User: My target is an RWD domain-containing protein from Drosophila, possibly just one domain of it. What site does my 64-residue minibinder address?

Target: MNTSSFEKLASFCKSLRDSELRTVALLGCPMKIRKSRHFFQLEVTIRGHVDTEMPPDSRISCKMVFMCPKFYPRSLPEVHIRSKKNFPDYLEDVIFSEYDRMTHLDRGSQYIIPMVSSALYMIEREEQKRSEHAIGENETRNL

Starting binder: MSSRRERRRELRREMAELAKRLMDEEVGDEELEAINRAFREVSLRARAYLSNAERSRIFEEAFR

Here is the predicted structure of the unmutated complex.
């Protein structure tokens, strides 16, 4: 590939990335962005939106970090999970298994949106399960 | 097998070296693509040997 082709690819990739970032912003997750010439780092704070009776200290959250190379989404991002709070370890394994699946099936697609959406879904499902368990325990204690 | 400990050490070294090359502003676009591809290959292998925290630390050290 010549220099002109790389410039066109870079411009196209930037357009896709910028579009994806606007979509992630619409999800309402707090975001932090760091840029360098060759990398774009996005940190997204993931926490459940489900209205539950769970105490604030028991809510599940994490920060997903996407380290996107210059030619993302053609080049795959490095994904990390940090700052876990009440975040069970098995969810991390599930999230990375989903990432592996997507990268095998949908090369060159936008990965940030589905990864964030999957993490939100999994956290909210886990919180709902814990809320239902707490209700069941209260009913048992009243017998 | 001592080879698992040696594979961890080798993968950690390979990831750190590739991450530093990704931050090298003198790298051209063609070479950058080759480095990105190599990094992806190493990162996939590294998941079986290095924790998420370990891989994250390698990147943060190179990104600074």
């Amino acid at each position: 590939m010549n220099t002109s082709s790389f410039e066109k690819l870079a411009s196209f990739c930037k357009s896709l990335r910028d579009s994806e970032l606007r979509t992630v912003a619409l999800l309402g997750c707090p975001m932090k962005i760091r840029k360098s010439r060759h990398f774009f780092q996005l940190e997204v704070t993931i926490r459940g939106h489900v209205d539950t009776e769970m105490p604030p200290d028991s809510r599940i959250s994490c920060k997903m970090v996407f380290m996107c190379p210059k030619f993302y989404p053609r080049s795959l991002p490095e994904v990390h999970i940090r700052s876990k709070k009440n975040f069970p370890d098995y969810l991390e394994d599930v999230i990375f298994s989903e990432y592996d699946r997507m990268t095998h099936l949908d090369r060159g697609s936008q990965y940030i949106i589905p990864m964030v959406s999957s993490a939100l879904y999994m956290i909210e499902r886990e919180e709902q399960k814990r809320s239902e368990h707490a209700i069941g325990e209260n009913e048992t204690r009243n017998l | 097998m001592s080879s698992r400990r040696e594979r961890r050490r080798e993968l950690r070294r390979e990831m750190a070296e590739l991450a530093k090359r990704l931050m090298d502003e003198e790298v051209g676009d063609e070479e950058l693509e080759a480095i990105n591809r190599a990094f992806r290959e190493v990162s996939l292998r590294a998941r079986a040997y290095l924790s998420n925290a370990e891989r994250s630390r390698i990147f943060e050290e190179a990104f600074r």

Expert: The site spans target strands carrying R34, F39, Q41, M67, E78 and H80 to R82, loops around H38 and K70, and helical residues including F6, F96 and D100. The binder meets it mainly through helices 2 and 3. All structures and binding outcomes here are computed, not measured. Each round is compared with the reference, the best design so far.

User: What does M23→H/E30→L do in the first round?

Expert: M23 in binder helix 1 rests against target F39, and E30 in helix 2 against target F6. Predicted affinity is about the same, so the reference stays. H23 only grazes target H38 and F39, while L30 still meets F6, suggesting that this contact needs no charge.

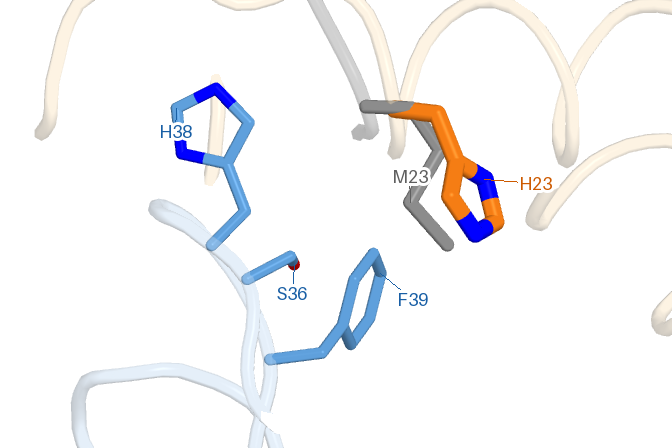
M23→H beside target S36, H38 and F39, with the old side chain gray, the new one orange and target residues blue. Only one of the repeated predictions is pictured each time, with dashes for its possible hydrogen bonds; the discussion ignores those that don't recur across predictions.

User: What about D29→A/F59→I?

Expert: D29 in helix 2 forms a salt bridge with target K70 and touches F6 and F71. Binder F59 in helix 3 lies on target F39 and M67. The pair underperforms in silico and has no reliable placement. Losing either the charge or the aromatic ring could be responsible.

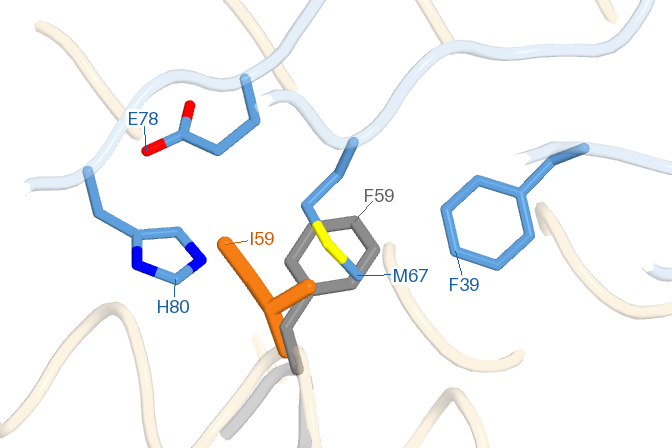
F59→I with target F39, M67, E78 and H80.

User: And L22→T/R55→M?

Expert: L22 in helix 1 contacts target F39, while R55 in helix 3 pairs with target E78. This is expected to be a weaker binder, and its pose is uncertain. Threonine offers less nonpolar surface and methionine cannot form a salt bridge, but their effects cannot be separated.

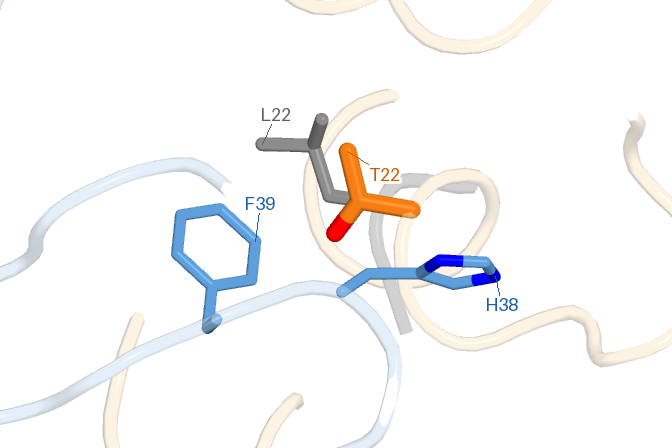
L22→T near target H38 and F39.

User: How does F63→G fare?

Expert: F63, at the end of helix 3, leans on target R34. Predicted affinity is lower, with no dependable pose. Glycine removes the ring and tends to loosen helices, and either could matter.

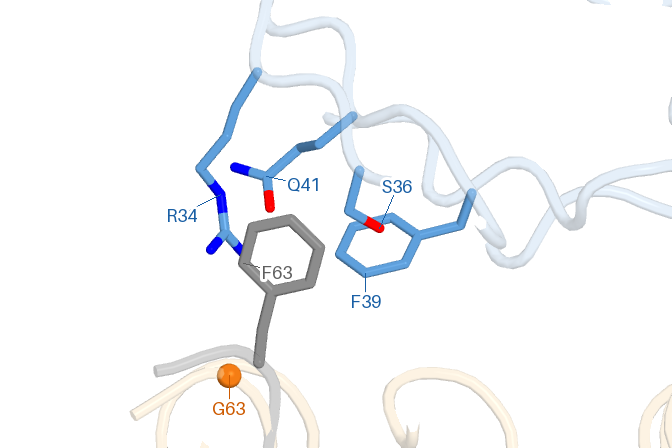
F63→G with target R34, S36, F39 and Q41.

User: What happens with V27→T?

Expert: V27, in the loop before helix 2, just brushes target H38. The variant performs about equally in silico and is not kept. T27 lightly touches target R37 and H38, and binder F63 gains contact with target M67. A similarly shaped side chain seems tolerated at so light a contact.

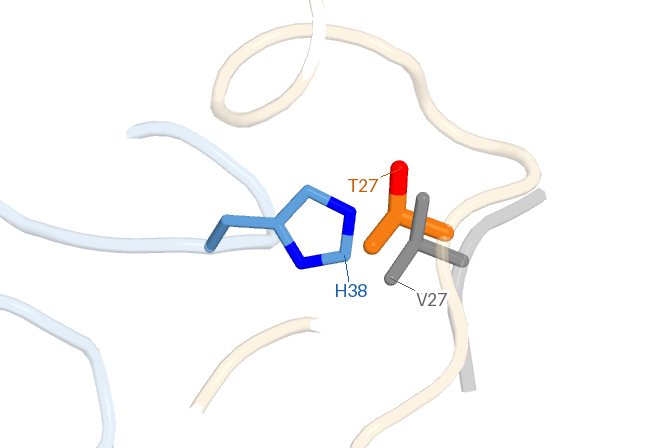
V27→T beside target H38.

User: What does N52→S do?

Expert: N52 in helix 3 hydrogen-bonds to the backbone of target I81 and sits against F96. Predicted affinity is far higher, and this becomes the reference. S52 keeps both interactions, and binder R55 now lies against target H80. The shorter side chain may let the helix settle against the strand while making the same bond.

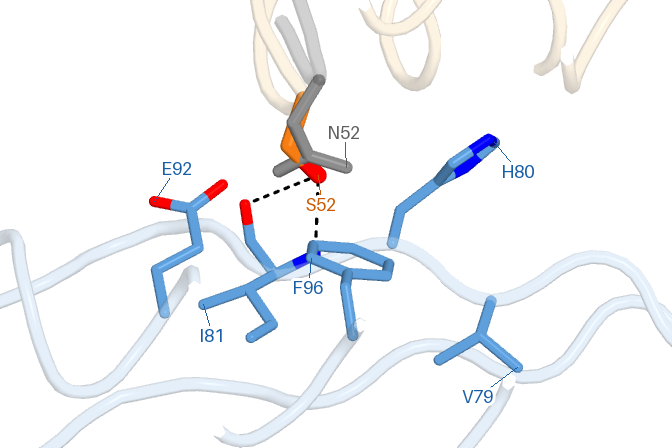
N52→S among target V79, H80, I81, E92 and F96.

User: With S52 in place, what about D29→E?

Expert: D29 bridges to target K70 and contacts F6 and F71. The variant is expected to be a much weaker binder. E29 retains all those contacts, though binder L32 loses target K70. The extra length may displace that lysine, but the contacts hardly explain so large a drop.

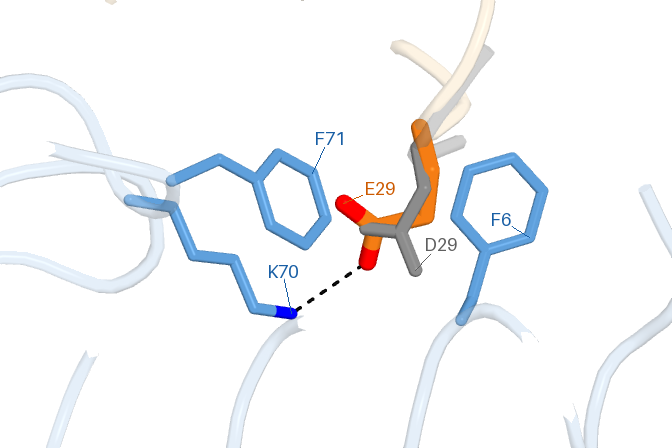
D29→E with target F6, K70 and F71.

User: And R64→Y?

Expert: R64, the binder's terminal residue, only skims target R34. The swap underperforms in silico. Tyrosine skims the same residue, and binder R55 loses contact with target H80. The local contacts offer no clear reason.

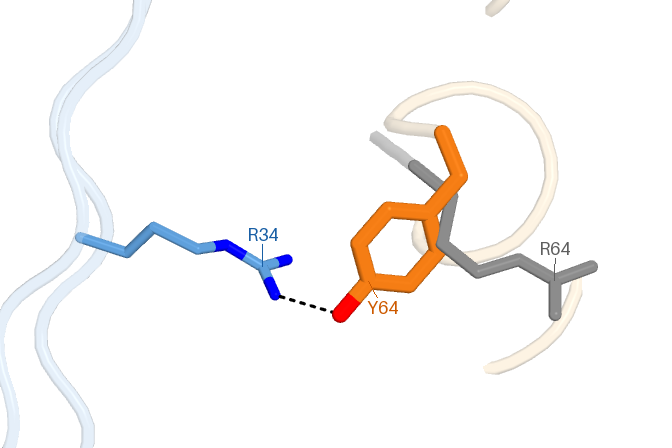
R64→Y near target R34.

User: What comes of F63→E?

Expert: The F63 ring rests on target R34. Predicted affinity is far lower, and the binder cannot be placed with confidence. Glutamate could in principle pair with arginine, but that apparently does not replace a broad aromatic surface.

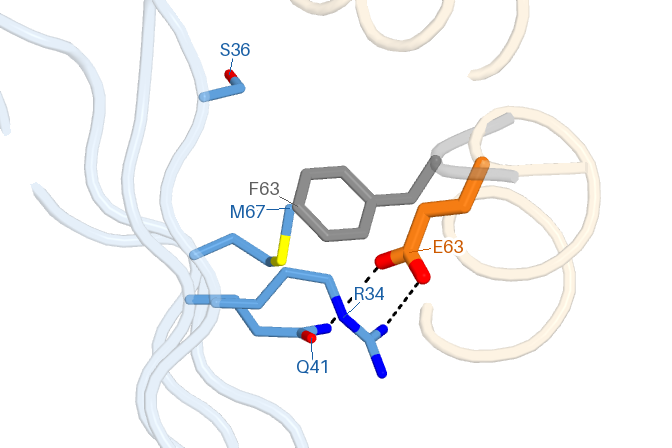
F63→E with target R34, S36, Q41 and M67.

User: How about L32→A?

Expert: L32 in helix 2 touches target H38 and K70. The variant outperforms the reference in silico and replaces it. A32 keeps only the H38 contact, while binder D29 adds packing against target K70 and binder R40 gains a hydrogen bond to target T103. Alanine favors helices, and its small size may leave more room for the neighboring salt bridge.

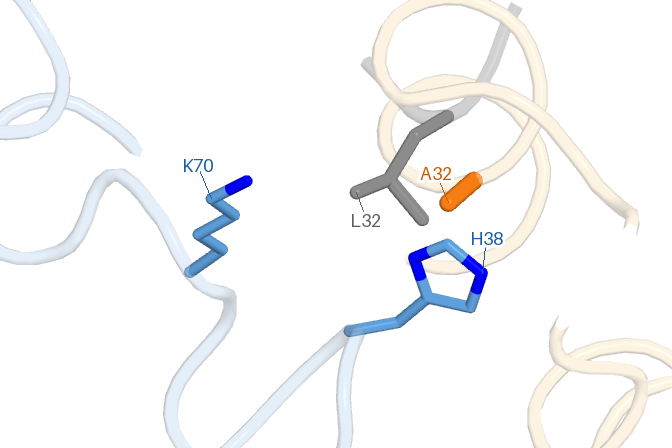
L32→A beside target H38 and K70.

User: From the reference with A32 and S52, what does S52→F do?

Expert: S52 bonds to the backbone of target I81 and nestles against I81 and F96. This is expected to be a far weaker binder. No trustworthy pose emerges, but phenylalanine lacks the hydroxyl and is probably too bulky here.

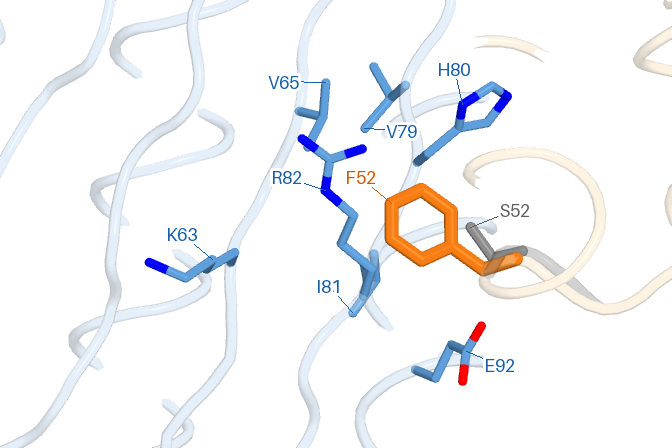
S52→F laid onto the earlier design's pose, with target K63, V65, V79, H80, I81, R82 and E92.

User: What about E60→D?

Expert: E60 in helix 3 forms salt bridges with target R34 and R82, hydrogen-bonds to Q41 and lies along R82. Predicted affinity is lower. D60 keeps the polar links but loses the packing against R82, which suggests that length matters as well as charge.

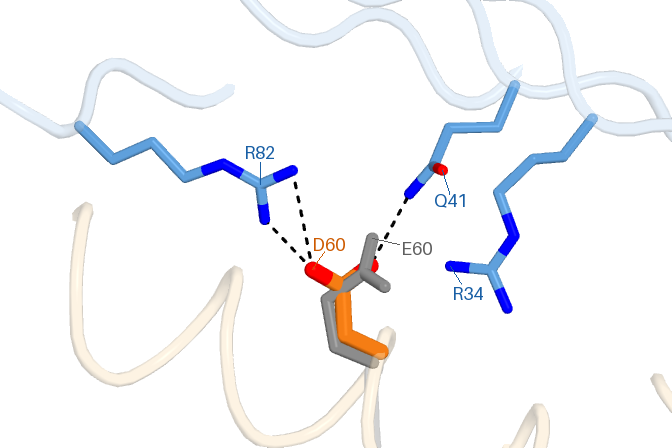
E60→D with target R34, Q41 and R82.

User: And R40→N?

Expert: R40 in helix 2 lies on target L76 and hydrogen-bonds to Y99, T103 and the backbone of P77. The swap underperforms by a wide margin in silico. N40 only grazes target L76, P77 and E78, probably because it is too short. Binder V27 gains contacts with target R37 and H38, and binder N36 bonds to the target L76 backbone, but binder D24 loses its bond to H38.

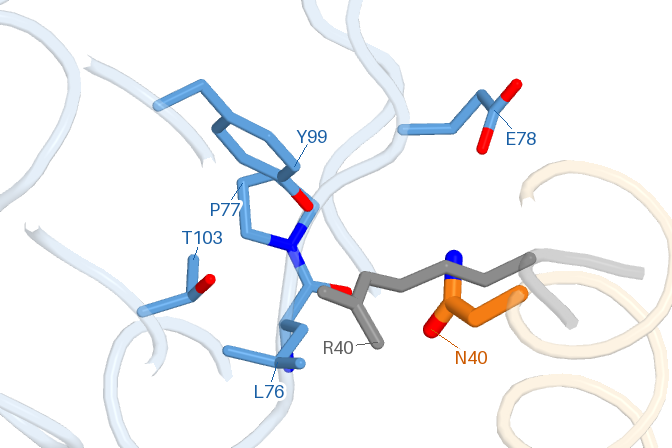
R40→N among target L76, P77, E78, Y99 and T103.

User: What happens with L44→K/R57→A?

Expert: L44 in helix 2 brushes target Y99 and D100, while R57 in helix 3 has no consistent target contact. The pair is expected to be a stronger binder, so both swaps join the reference. K44 only brushes D100, A57 makes no steady contact, and binder R40 loses its bond to target T103. These contacts don't explain the gain. Lysine's charge near D100 or alanine's helix preference might help, but neither swap is tested alone.

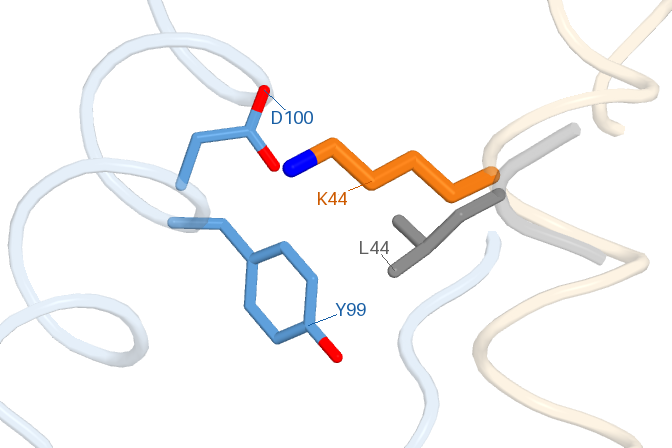
L44→K near target Y99 and D100.

User: On that reference, how does D29→I/S52→N fare?

Expert: D29 pairs with target K70 and touches F71, while S52 holds the target I81 backbone and touches F96. Predicted affinity is much lower, and the pose is unresolved. Isoleucine cannot form the salt bridge, and asparagine reverses an earlier favorable swap, so both may contribute.

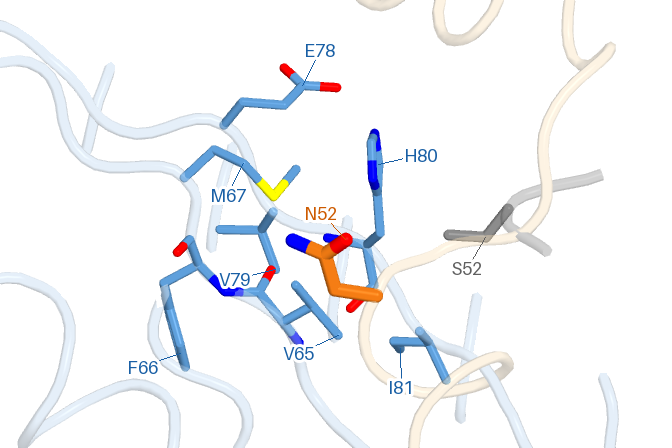
S52→N laid onto the earlier design's pose, with target V65 to M67 and E78 to I81.

User: What about F39→P on the binder?

Expert: Binder F39, within helix 2, rests against target E78. The variant underperforms heavily in silico. P39 has no stable contact, and the pose shifts: binder L22 meets target P69, binder E25 trades target R37 for F71, and binder D24 loses target H38. Proline probably distorts the helix besides removing the ring.

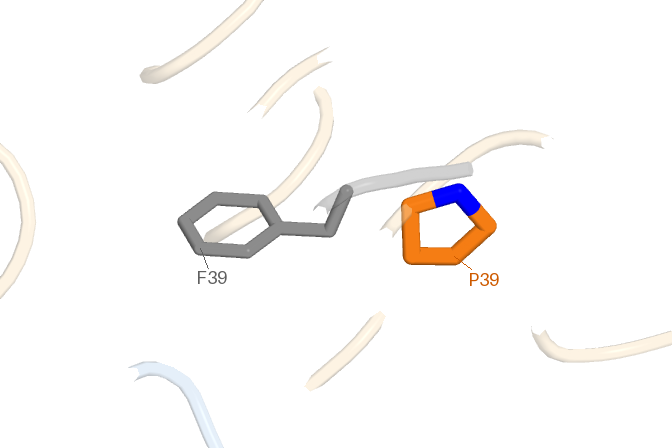
F39→P, with the old binder laid onto the new pose.

User: What does F63→E do on the current reference?

Expert: Here F63 contacts target R34, F39 and Q41. Predicted affinity is lower. E63 forms a salt bridge with R34, but binder E60 loses its links to R34 and Q41. The two glutamates may compete for one arginine, while the ring's packing is lost.

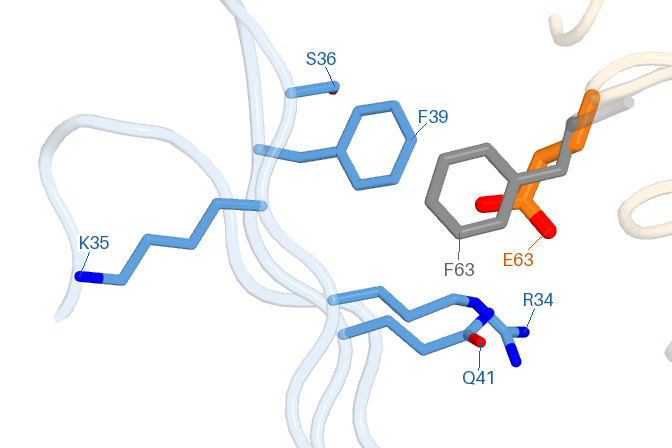
F63→E with target R34, K35, S36, F39 and Q41.

User: And the combination L22→I/F63→E?

Expert: L22 now only skims target H38, while F63 covers target R34, F39 and Q41. This is expected to be a much weaker binder. I22 grazes target H38 and F39, and E63 hydrogen-bonds to Q41. Binder D24, R55 and E60 lose their links to target H38, H80 and R34, respectively. The drop exceeds that of F63→E alone on this reference, so isoleucine seems to add a cost, perhaps because it suits a helix less well.

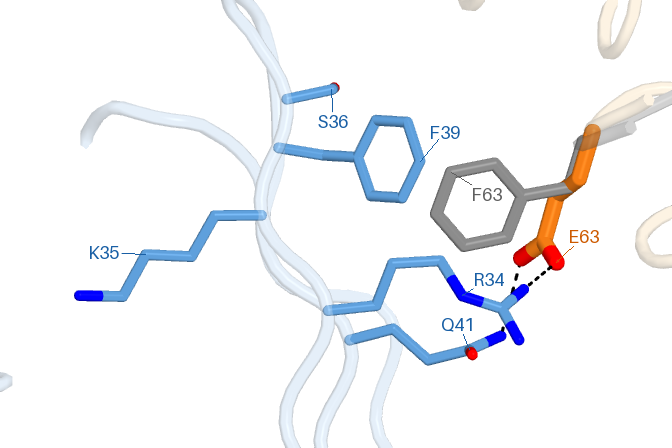
F63→E in the paired swap, beside target R34, K35, S36, F39 and Q41.

User: How does R40→H fare?

Expert: R40 stretches across target L76, P77 and E78. The swap underperforms in silico. H40 touches target L76 and Y99, so its ring seems to preserve some packing without matching arginine's reach or charge.

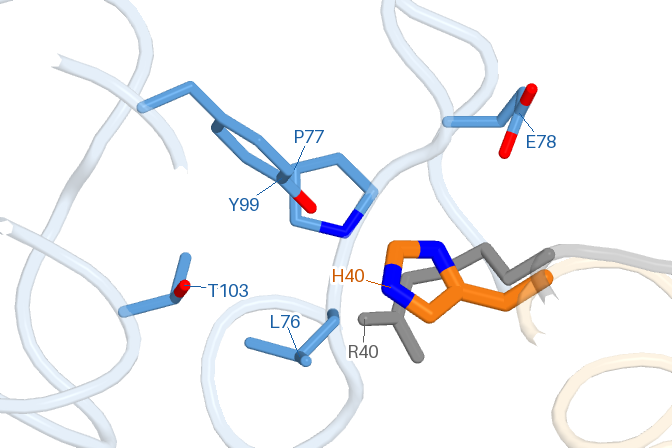
R40→H with target L76, P77, E78, Y99 and T103.

User: Which design is best overall?

Expert: It is the reference carrying L32→A/L44→K/N52→S/R57→A. Its predicted affinity is far higher than the starting binder's, and its interface is modelled with confidence.

Final binder: MSSRRERRRELRREMAELAKRLMDEEVGDEEAEAINRAFREVSKRARAYLSSAERSAIFEEAFR

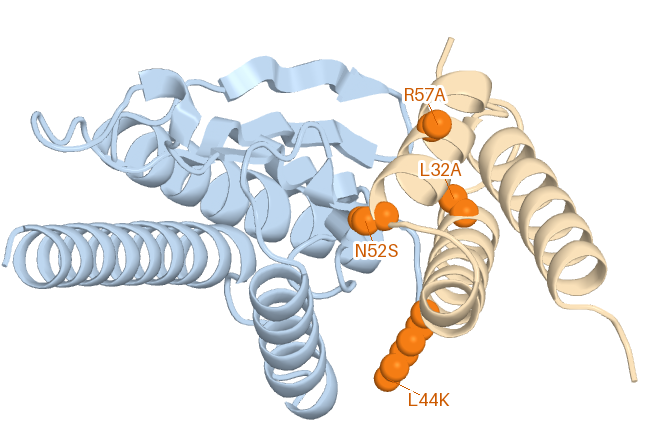
The final complex, with the target pale blue, the binder pale orange and side chains that differ from the start as orange spheres.

User: What does this target want from a binder?

Expert: Along binder helix 3, the predictions favor a small hydrogen-bonding serine at 52 against the target I81 backbone. They favor glutamate at 60, long enough to lie along target R82 while linking R34 and Q41, and phenylalanine at 63 over target R34, F39 and Q41. Binder F59 covers target F39 and M67, and binder R55 meets target H80, though neither is tested alone.

Along helix 2, they favor aspartate at 29 for target K70, a small alanine at 32 beside target H38, and a long arginine at 40 across target L76 to E78. Binder K44 and A57 are supported only as a pair, while the swaps tried at 23, 27 and 30 change little.

The predictions argue against bulk at binder position 52, glycine or glutamate at 63, shorter side chains at 40 and proline at 39. Even exchanging aspartate and glutamate at 29 or 60 lowers predicted affinity, so side-chain length needs matching as carefully as charge.